Our target is a WYL domain-containing protein from Bacteroidota.

Here is its sequence: MNDIIIEAIENRKILSFFYKEHYRVVEPHTFGIVSKGNENLSGFQIDGTSESIVVPDWGLFTIDKMVGLKILNESFVETRPNYTKGDSRMVEIYKEL

And here is the starting nanobody, numbered sequentially along the chain: QVQLQESGGGLVQAGGSLRLSCTTSGFTGGIYVASWFRQAPGEEREFVGAIEYRRGFLYYADSVKGRFTISRDNAKNTFYLQMNSLKTEDTAVYYCAADARYGNPRGSERYWGQGTQVTVSS

The predicted pose of the binder on its target:
């Protein structure tokens, strides 16, 4: 369990990390387990780069592929458009906005 | 004209040290992430480490943590990779990269150097 992610969701703090060679700055929304059994974060990437999306946009990040996960001092207030509580991709949700 | 130029590669004995430099130019909006990658023959490119310029946060792959250090000298438009306690498995072409917002309103773009060879002999 990654307590940093839970704290960031609880306090609406922004996260930074490297993921698949790209620096990511993310507003974390939902943390849970997907059907494969892996822990994942659904978050809105506000900065950095990506091969698969045009930043800014939603991403689904496997926790154990994150490098250097950090909680930033910056905060966010509102959930992003298209956020849905009870993310159906997850079989168990540990924390959500 | 955006450019990155690596220097400092070469042949070194195992246990030794090298310092790589990446000199940058043409980044009008500034660099916001500077990073190092490496690629050995027949392998996929591997992330080595990075520095995030606004906060100074450092990121290292587990394989190099404690042996490699990233730093920068903004006056010289240069960032560095100090490699200590080198092992034969550190042999690779090392690439520097920089992320910047050079005219891209939807995010950062990544720019690459041409690479410098590091060979660690036993």

Every structure and outcome we discuss is a computed prediction, not an experimental measurement.

## Candidate 1: positions 99, 108 and 110

Should Asp99Lys, Ser108Thr and Arg110His be adopted, the target is predicted to be held far more weakly. In the starting CDR3, Asp99 and Ser108 only graze target Thr49, while Arg110 hydrogen-bonds to the backbone of target Glu21. The variant cannot be placed reliably, and we cannot blame any one substitution.

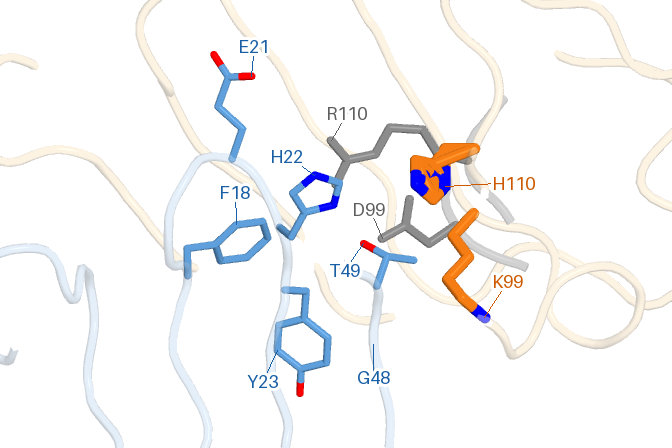
Arg110His and Asp99Lys near target Glu21 and Thr49, with old side chains gray, new ones orange and target residues blue. Each close-up shows one of several predicted models, with close polar atoms joined by dashes; some don't hold up in repeat predictions, and the text doesn't count them.

## Candidate 2: position 54

With Arg54Leu, binding is expected to stay level with the incumbent, our best design so far. Neither side chain at this CDR2 position steadily touches the target, so the charge seems dispensable. Binder Tyr32 loses its hydrogen bond to the backbone of target Gly48, at no apparent cost.

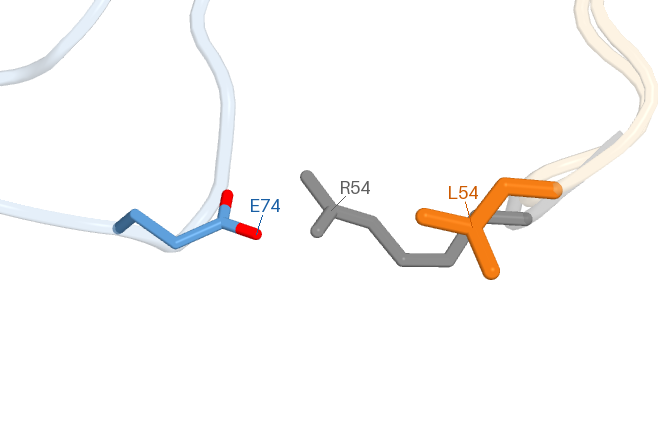
Arg54Leu, with target Glu74.

## Candidate 3: position 100

Next, Ala100Val: probably tighter than the incumbent, by prediction. Neither alanine nor valine makes a lasting target contact, and binder Tyr32 loses its hydrogen bonds to target Asp47 and Gly48, so the contacts don't explain the gain. Perhaps the branched valine steadies CDR3. We carry it forward.

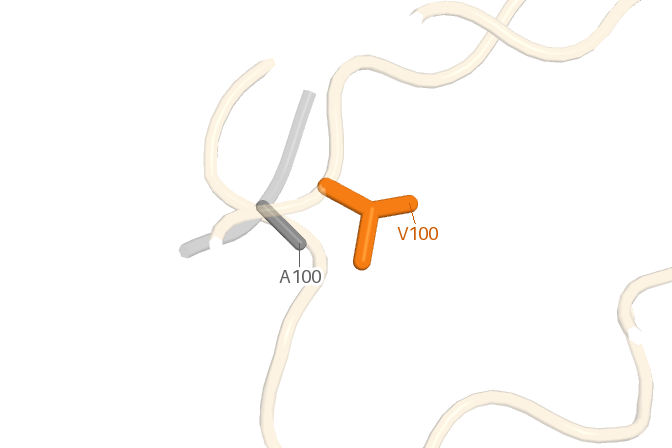
Ala100Val, with no target residue close enough to draw.

## Candidate 4: positions 99, 109 and 110

The variant with Asp99Val, Glu109Gln and Arg110Leu shows better predicted binding. Val99 rests against target Thr49, which the aspartate only brushes, and Gln109 comes just within reach of that threonine. Leu110 gives up arginine's backbone hydrogen bond for light touches on target Glu21, His22 and Thr49. Elsewhere, binder Tyr32 regains its packing and hydrogen bond with target Asp47, and binder Tyr59 gains a hydrogen bond to target Tyr23.

Uncharged side chains may sit more comfortably here, since burying a charge means stripping away its water. We cannot divide the credit, and all three substitutions join the incumbent.

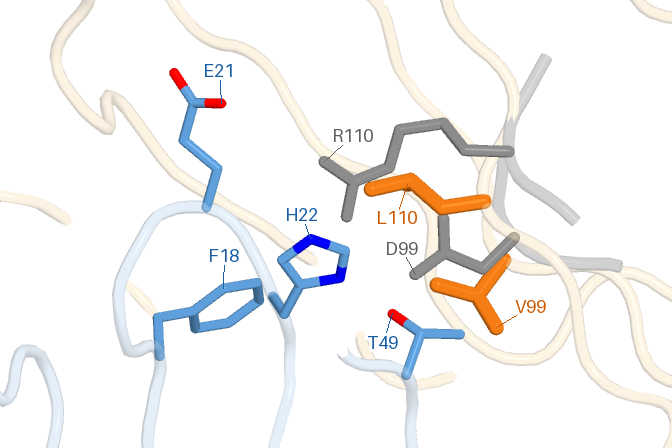
Arg110Leu and Asp99Val near target Glu21, His22 and Thr49.

## Candidate 5: position 50

Looking at Ala50Ile, the computed verdict on binding is unfavorable. This CDR2 alanine sits against target Phe18, and isoleucine reaches target Tyr23 as well. Its neighbors rearrange: despite some new packing, binder Val33 leaves target Phe18, binder Phe57 leaves target Leu72, and binder Tyr59 loses its hydrogen bond to target Ser16. The extra bulk may disturb an already snug fit.

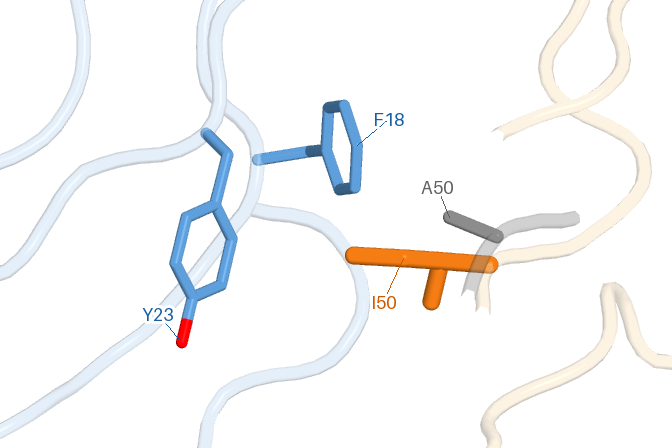
Ala50Ile beside target Phe18 and Tyr23.

## Candidate 6: position 52

Consider Glu52Leu. Relative to the incumbent, predicted affinity is sharply lowered. The CDR2 glutamate lies against target Tyr23, whereas leucine yields no dependable model of the complex. A greasy side chain might seem a natural partner for an aromatic ring, but the result suggests that the acidic group matters.

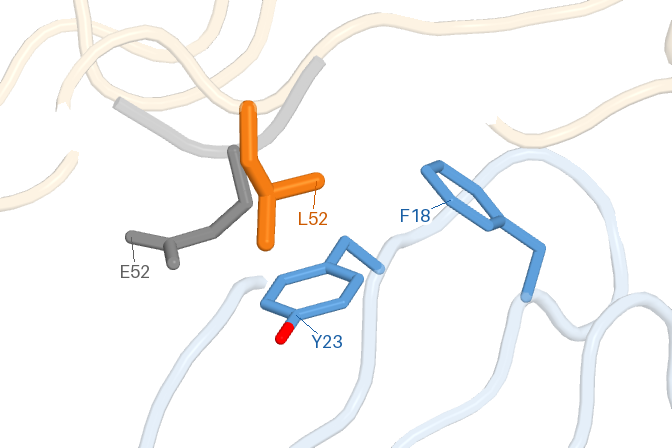
Glu52Leu, with target Phe18 and Tyr23.

## Candidate 7: position 57

Should Phe57Ile be adopted, we expect the target to be held more tightly. In CDR2, phenylalanine lies across the target's strand residues Lys70 and Leu72. Isoleucine keeps the Lys70 contact, while binder Arg55 now settles against Leu72. The smaller hydrophobic side chain may leave its neighbor room to fit. This becomes the incumbent.

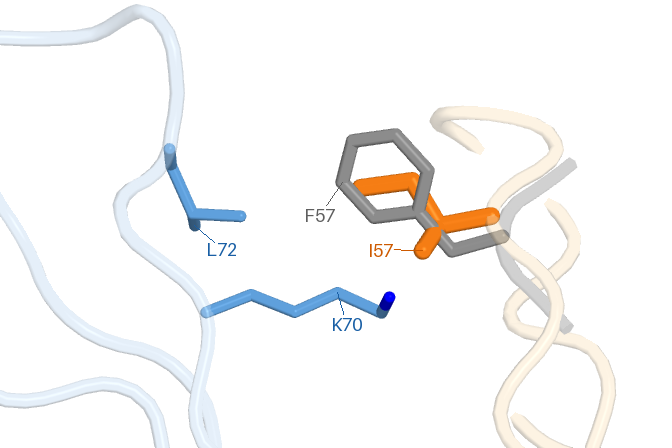
Phe57Ile beside target Lys70 and Leu72.

## Candidate 8: position 55

Once we make Arg55Tyr, binding is expected to decrease relative to the incumbent. Arginine leans on target Leu72 and forms a salt bridge with target Glu74; tyrosine merely skims Glu74. The backbone of binder Leu58 gains a hydrogen bond to target Lys70, and binder Tyr59 gains packing against target Ser16, but these apparently cannot replace what arginine supplies.

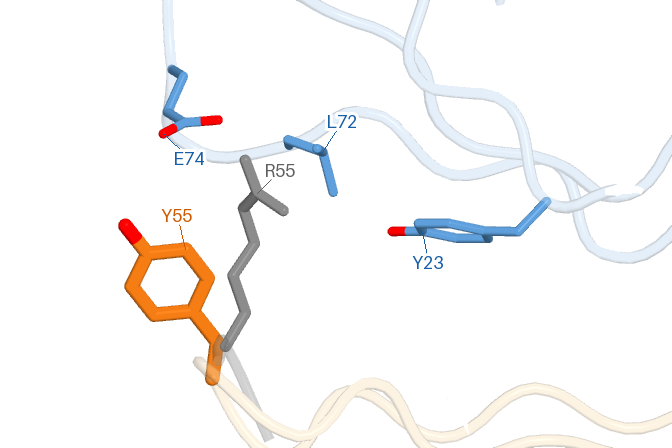
Arg55Tyr near target Leu72 and Glu74.

## Candidate 9: position 107

Now Gly107Arg: in the prediction, probably indistinguishable from the incumbent. Neither residue engages the target consistently. This spot in CDR3 seems to accept a large, charged side chain without offering it a partner, so glycine stays.

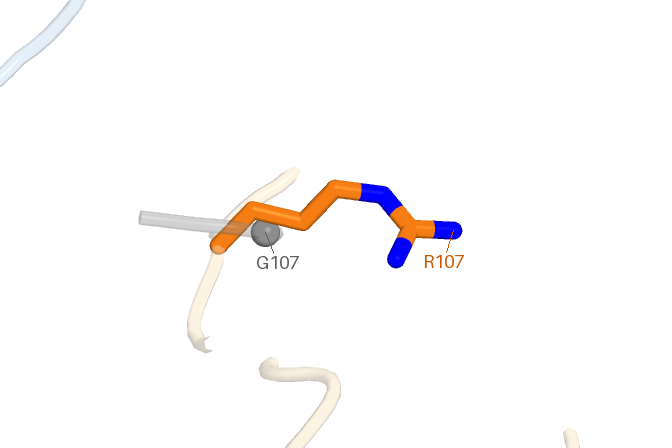
Gly107Arg, with no target residue near enough to show.

## Candidate 10: positions 59, 99 and 110

The variant with Tyr59Glu, Val99Ser and Leu110Ser shows far poorer modelled binding. In the incumbent's CDR2, Tyr59 hydrogen-bonds to target Ser16 and Tyr23 and nestles among target Phe18, Tyr23, Gly68 and Lys70. Binder Val99 and Leu110 rest on target Thr49 and His22, respectively. With all three replaced, no convincing complex emerges. Losing so much nonpolar surface is a plausible cause, though no substitution is isolated.

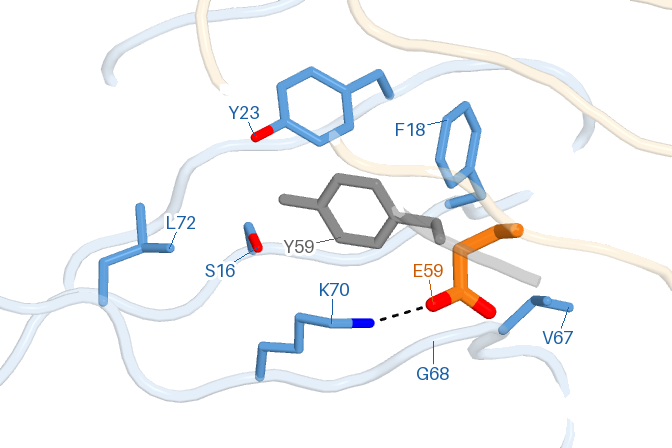
Tyr59Glu among target Ser16, Phe18, Tyr23, Gly68 and Lys70.

## Candidate 11: positions 32, 35 and 59

Looking at Tyr32Asn, Ser35Val and Tyr59Asp, the predicted verdict is strongly unfavorable. In CDR1, Tyr32 lies against target Tyr23 and Asp47 and hydrogen-bonds to the latter; asparagine hardly reaches either. Val35 meets target Phe18 more fully than serine does. Asp59 makes a salt bridge with target Lys70 but abandons tyrosine's other partners, and binder Val99 slips off target Thr49. The new contacts seem a poor exchange for two aromatic rings, although the valine could also be contributing to the loss.

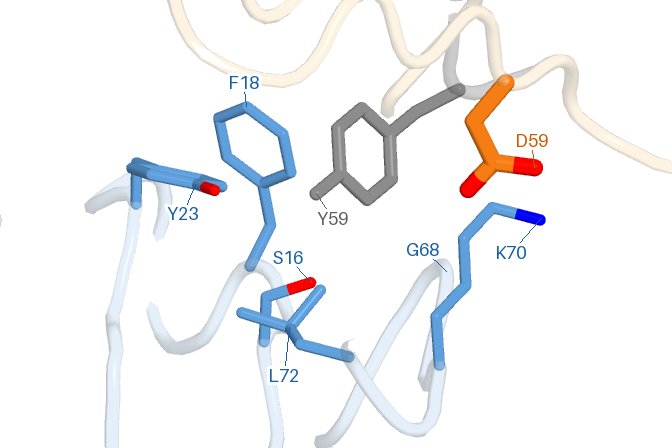
Tyr59Asp, with target Ser16, Phe18, Tyr23, Gly68 and Lys70.

## Candidate 12: position 35

Consider Ser35Asp. Computed affinity falls far below the incumbent's. Serine sits at the very edge of contact with target Phe18, and the aspartate variant finds no trustworthy placement. A likely reason is the cost of confining a negative charge beside that nonpolar ring.

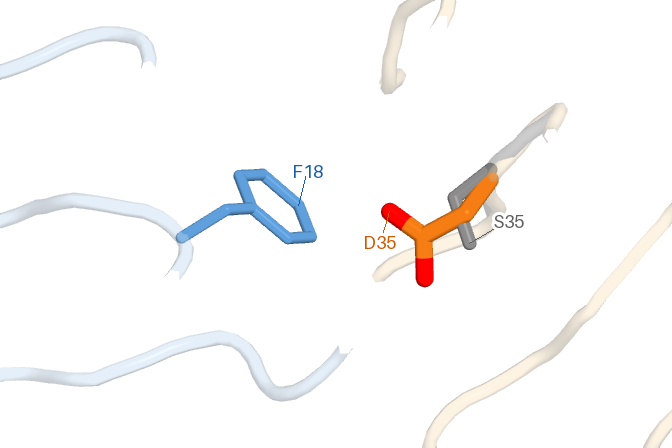
Ser35Asp near target Phe18, with the variant laid onto the earlier design's pose.

## Candidate 13: positions 52, 59 and 105

Should Glu52Trp, Tyr59Met and Pro105Asp be adopted, the predicted hold on the target is far weaker. Tryptophan puts bulk where glutamate meets target Tyr23. Methionine lacks the ring and hydroxyl that Tyr59 uses, and aspartate brings a like charge to where proline brushes target Asp47. Any of these could hurt, and without a reliable structure we cannot say which does.

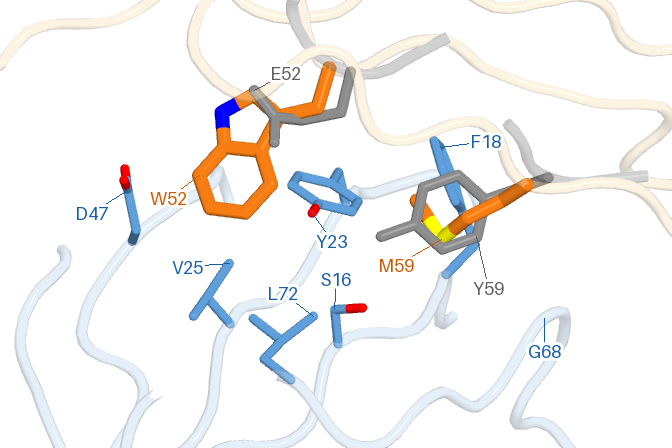
Tyr59Met and Glu52Trp near target Ser16, Phe18 and Tyr23.

## Candidate 14: position 52

With Glu52Asp, binding is expected to remain about level with the incumbent. The shorter acid still lies against target Tyr23 and adds a hydrogen bond to it, without a clear benefit. Set beside the leucine result, this suggests that charge or polarity matters more here than length. We keep glutamate.

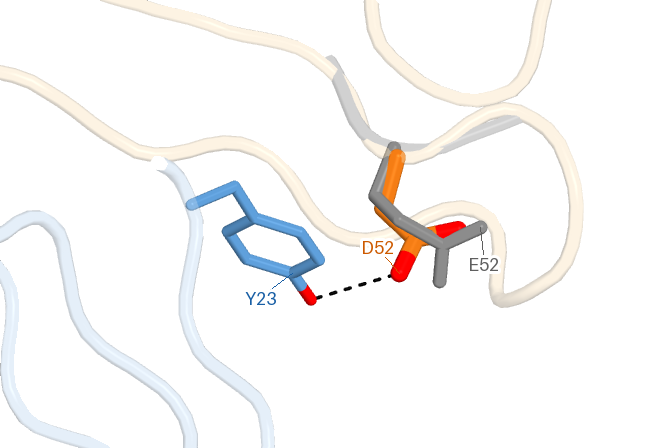
Glu52Asp beside target Tyr23.

## Candidate 15: position 106

Turning to Arg106Pro: probably no different from the incumbent in modelled binding. This CDR3 arginine rests against Pro56 in a target loop, and the new proline has no steady partner. That contact appears to contribute little, and the incumbent stands.

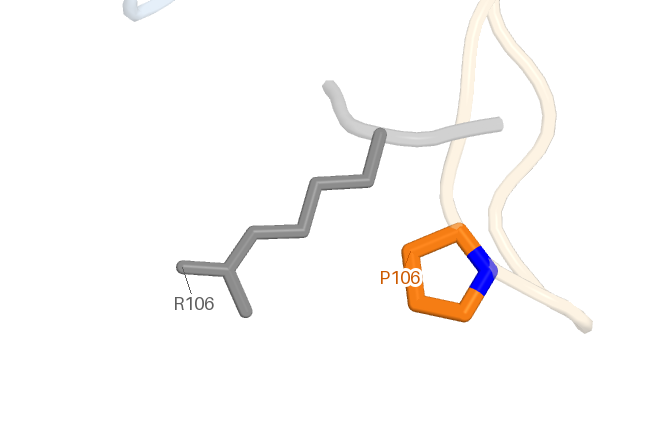
Arg106Pro, with the old binder laid onto the new pose and no target residue close enough to draw.

## Candidate 16: position 55

The Arg55Gly variant shows poorer predicted binding. Removing the side chain removes both the packing against target Leu72 and the salt bridge to target Glu74. Since bulky tyrosine and tiny glycine both fall short, arginine's combination of reach and positive charge is probably what suits this site.

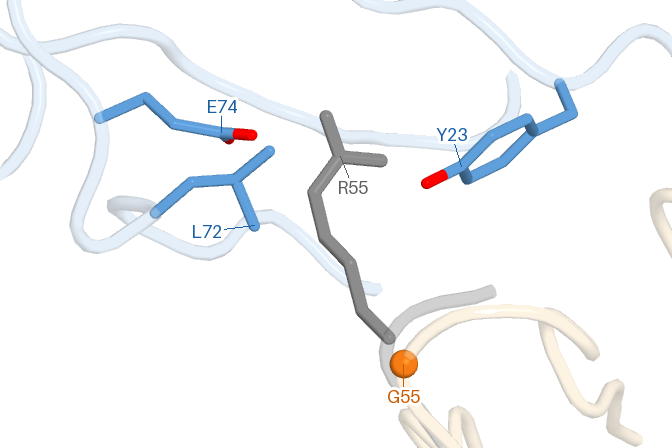
Arg55Gly near target Leu72 and Glu74.

## Candidate 17: position 101

Looking at Arg101Val, the computed verdict is neutral. The CDR3 arginine forms a salt bridge with target Asp47; valine makes no lasting contact, and binder Val99 also loses its packing against target Thr49. A salt bridge can be worth little, perhaps because water serves its charges nearly as well. Arginine stays.

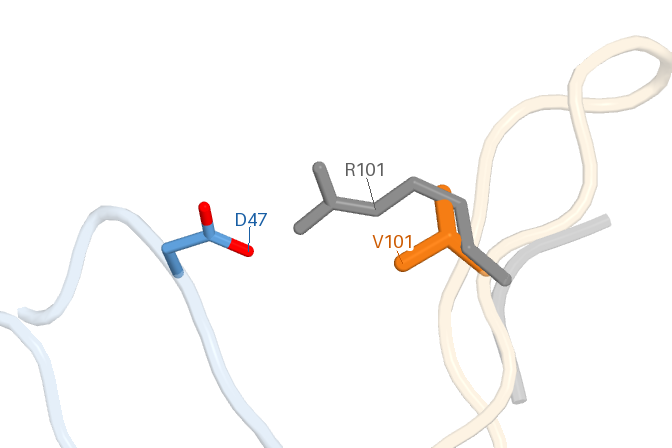
Arg101Val, with target Asp47.

## What this target wants

Our best design is candidate 7, carrying Phe57Ile, Asp99Val, Ala100Val, Glu109Gln and Arg110Leu. It is predicted to bind far better than the starting nanobody, with a confidently modelled interface.

Here is its sequence: QVQLQESGGGLVQAGGSLRLSCTTSGFTGGIYVASWFRQAPGEEREFVGAIEYRRGILYYADSVKGRFTISRDNAKNTFYLQMNSLKTEDTAVYYCAAVVRYGNPRGSQLYWGQGTQVTVSS

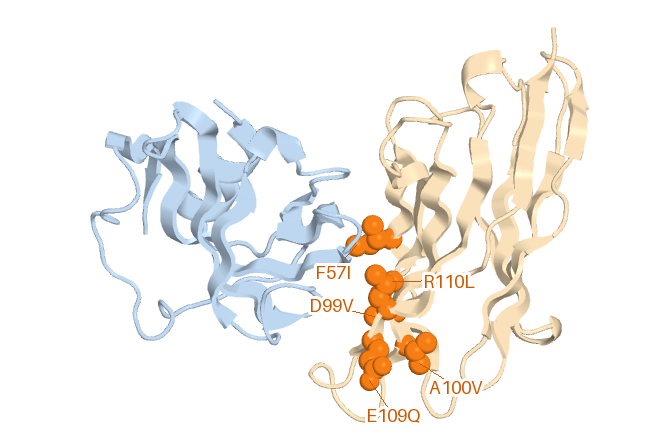
The whole final complex, with the target pale blue, the binder pale orange and side chains that differ from the start as orange spheres.

The predictions favor a binder built around target Phe18 and Tyr23. Tyrosines at binder positions 32 and 59 supply both packing and hydrogen bonds, although we only see them replaced alongside other substitutions. Single substitutions point to a small residue at binder position 50, an acid at 52, arginine at 55 for target Leu72 and Glu74, and isoleucine over phenylalanine at 57, against target Lys70.

In CDR3, the predictions favor Val100 and, as a group, the uncharged Val99, Gln109 and Leu110 near target Thr49 and His22. Binder positions 54, 101, 106 and 107 tolerate the substitutions tried. The predictions argue against extra bulk at 50, a negative charge at 35, a hydrophobic replacement at 52, losing the arginine at 55, and combinations that strip away the tyrosines.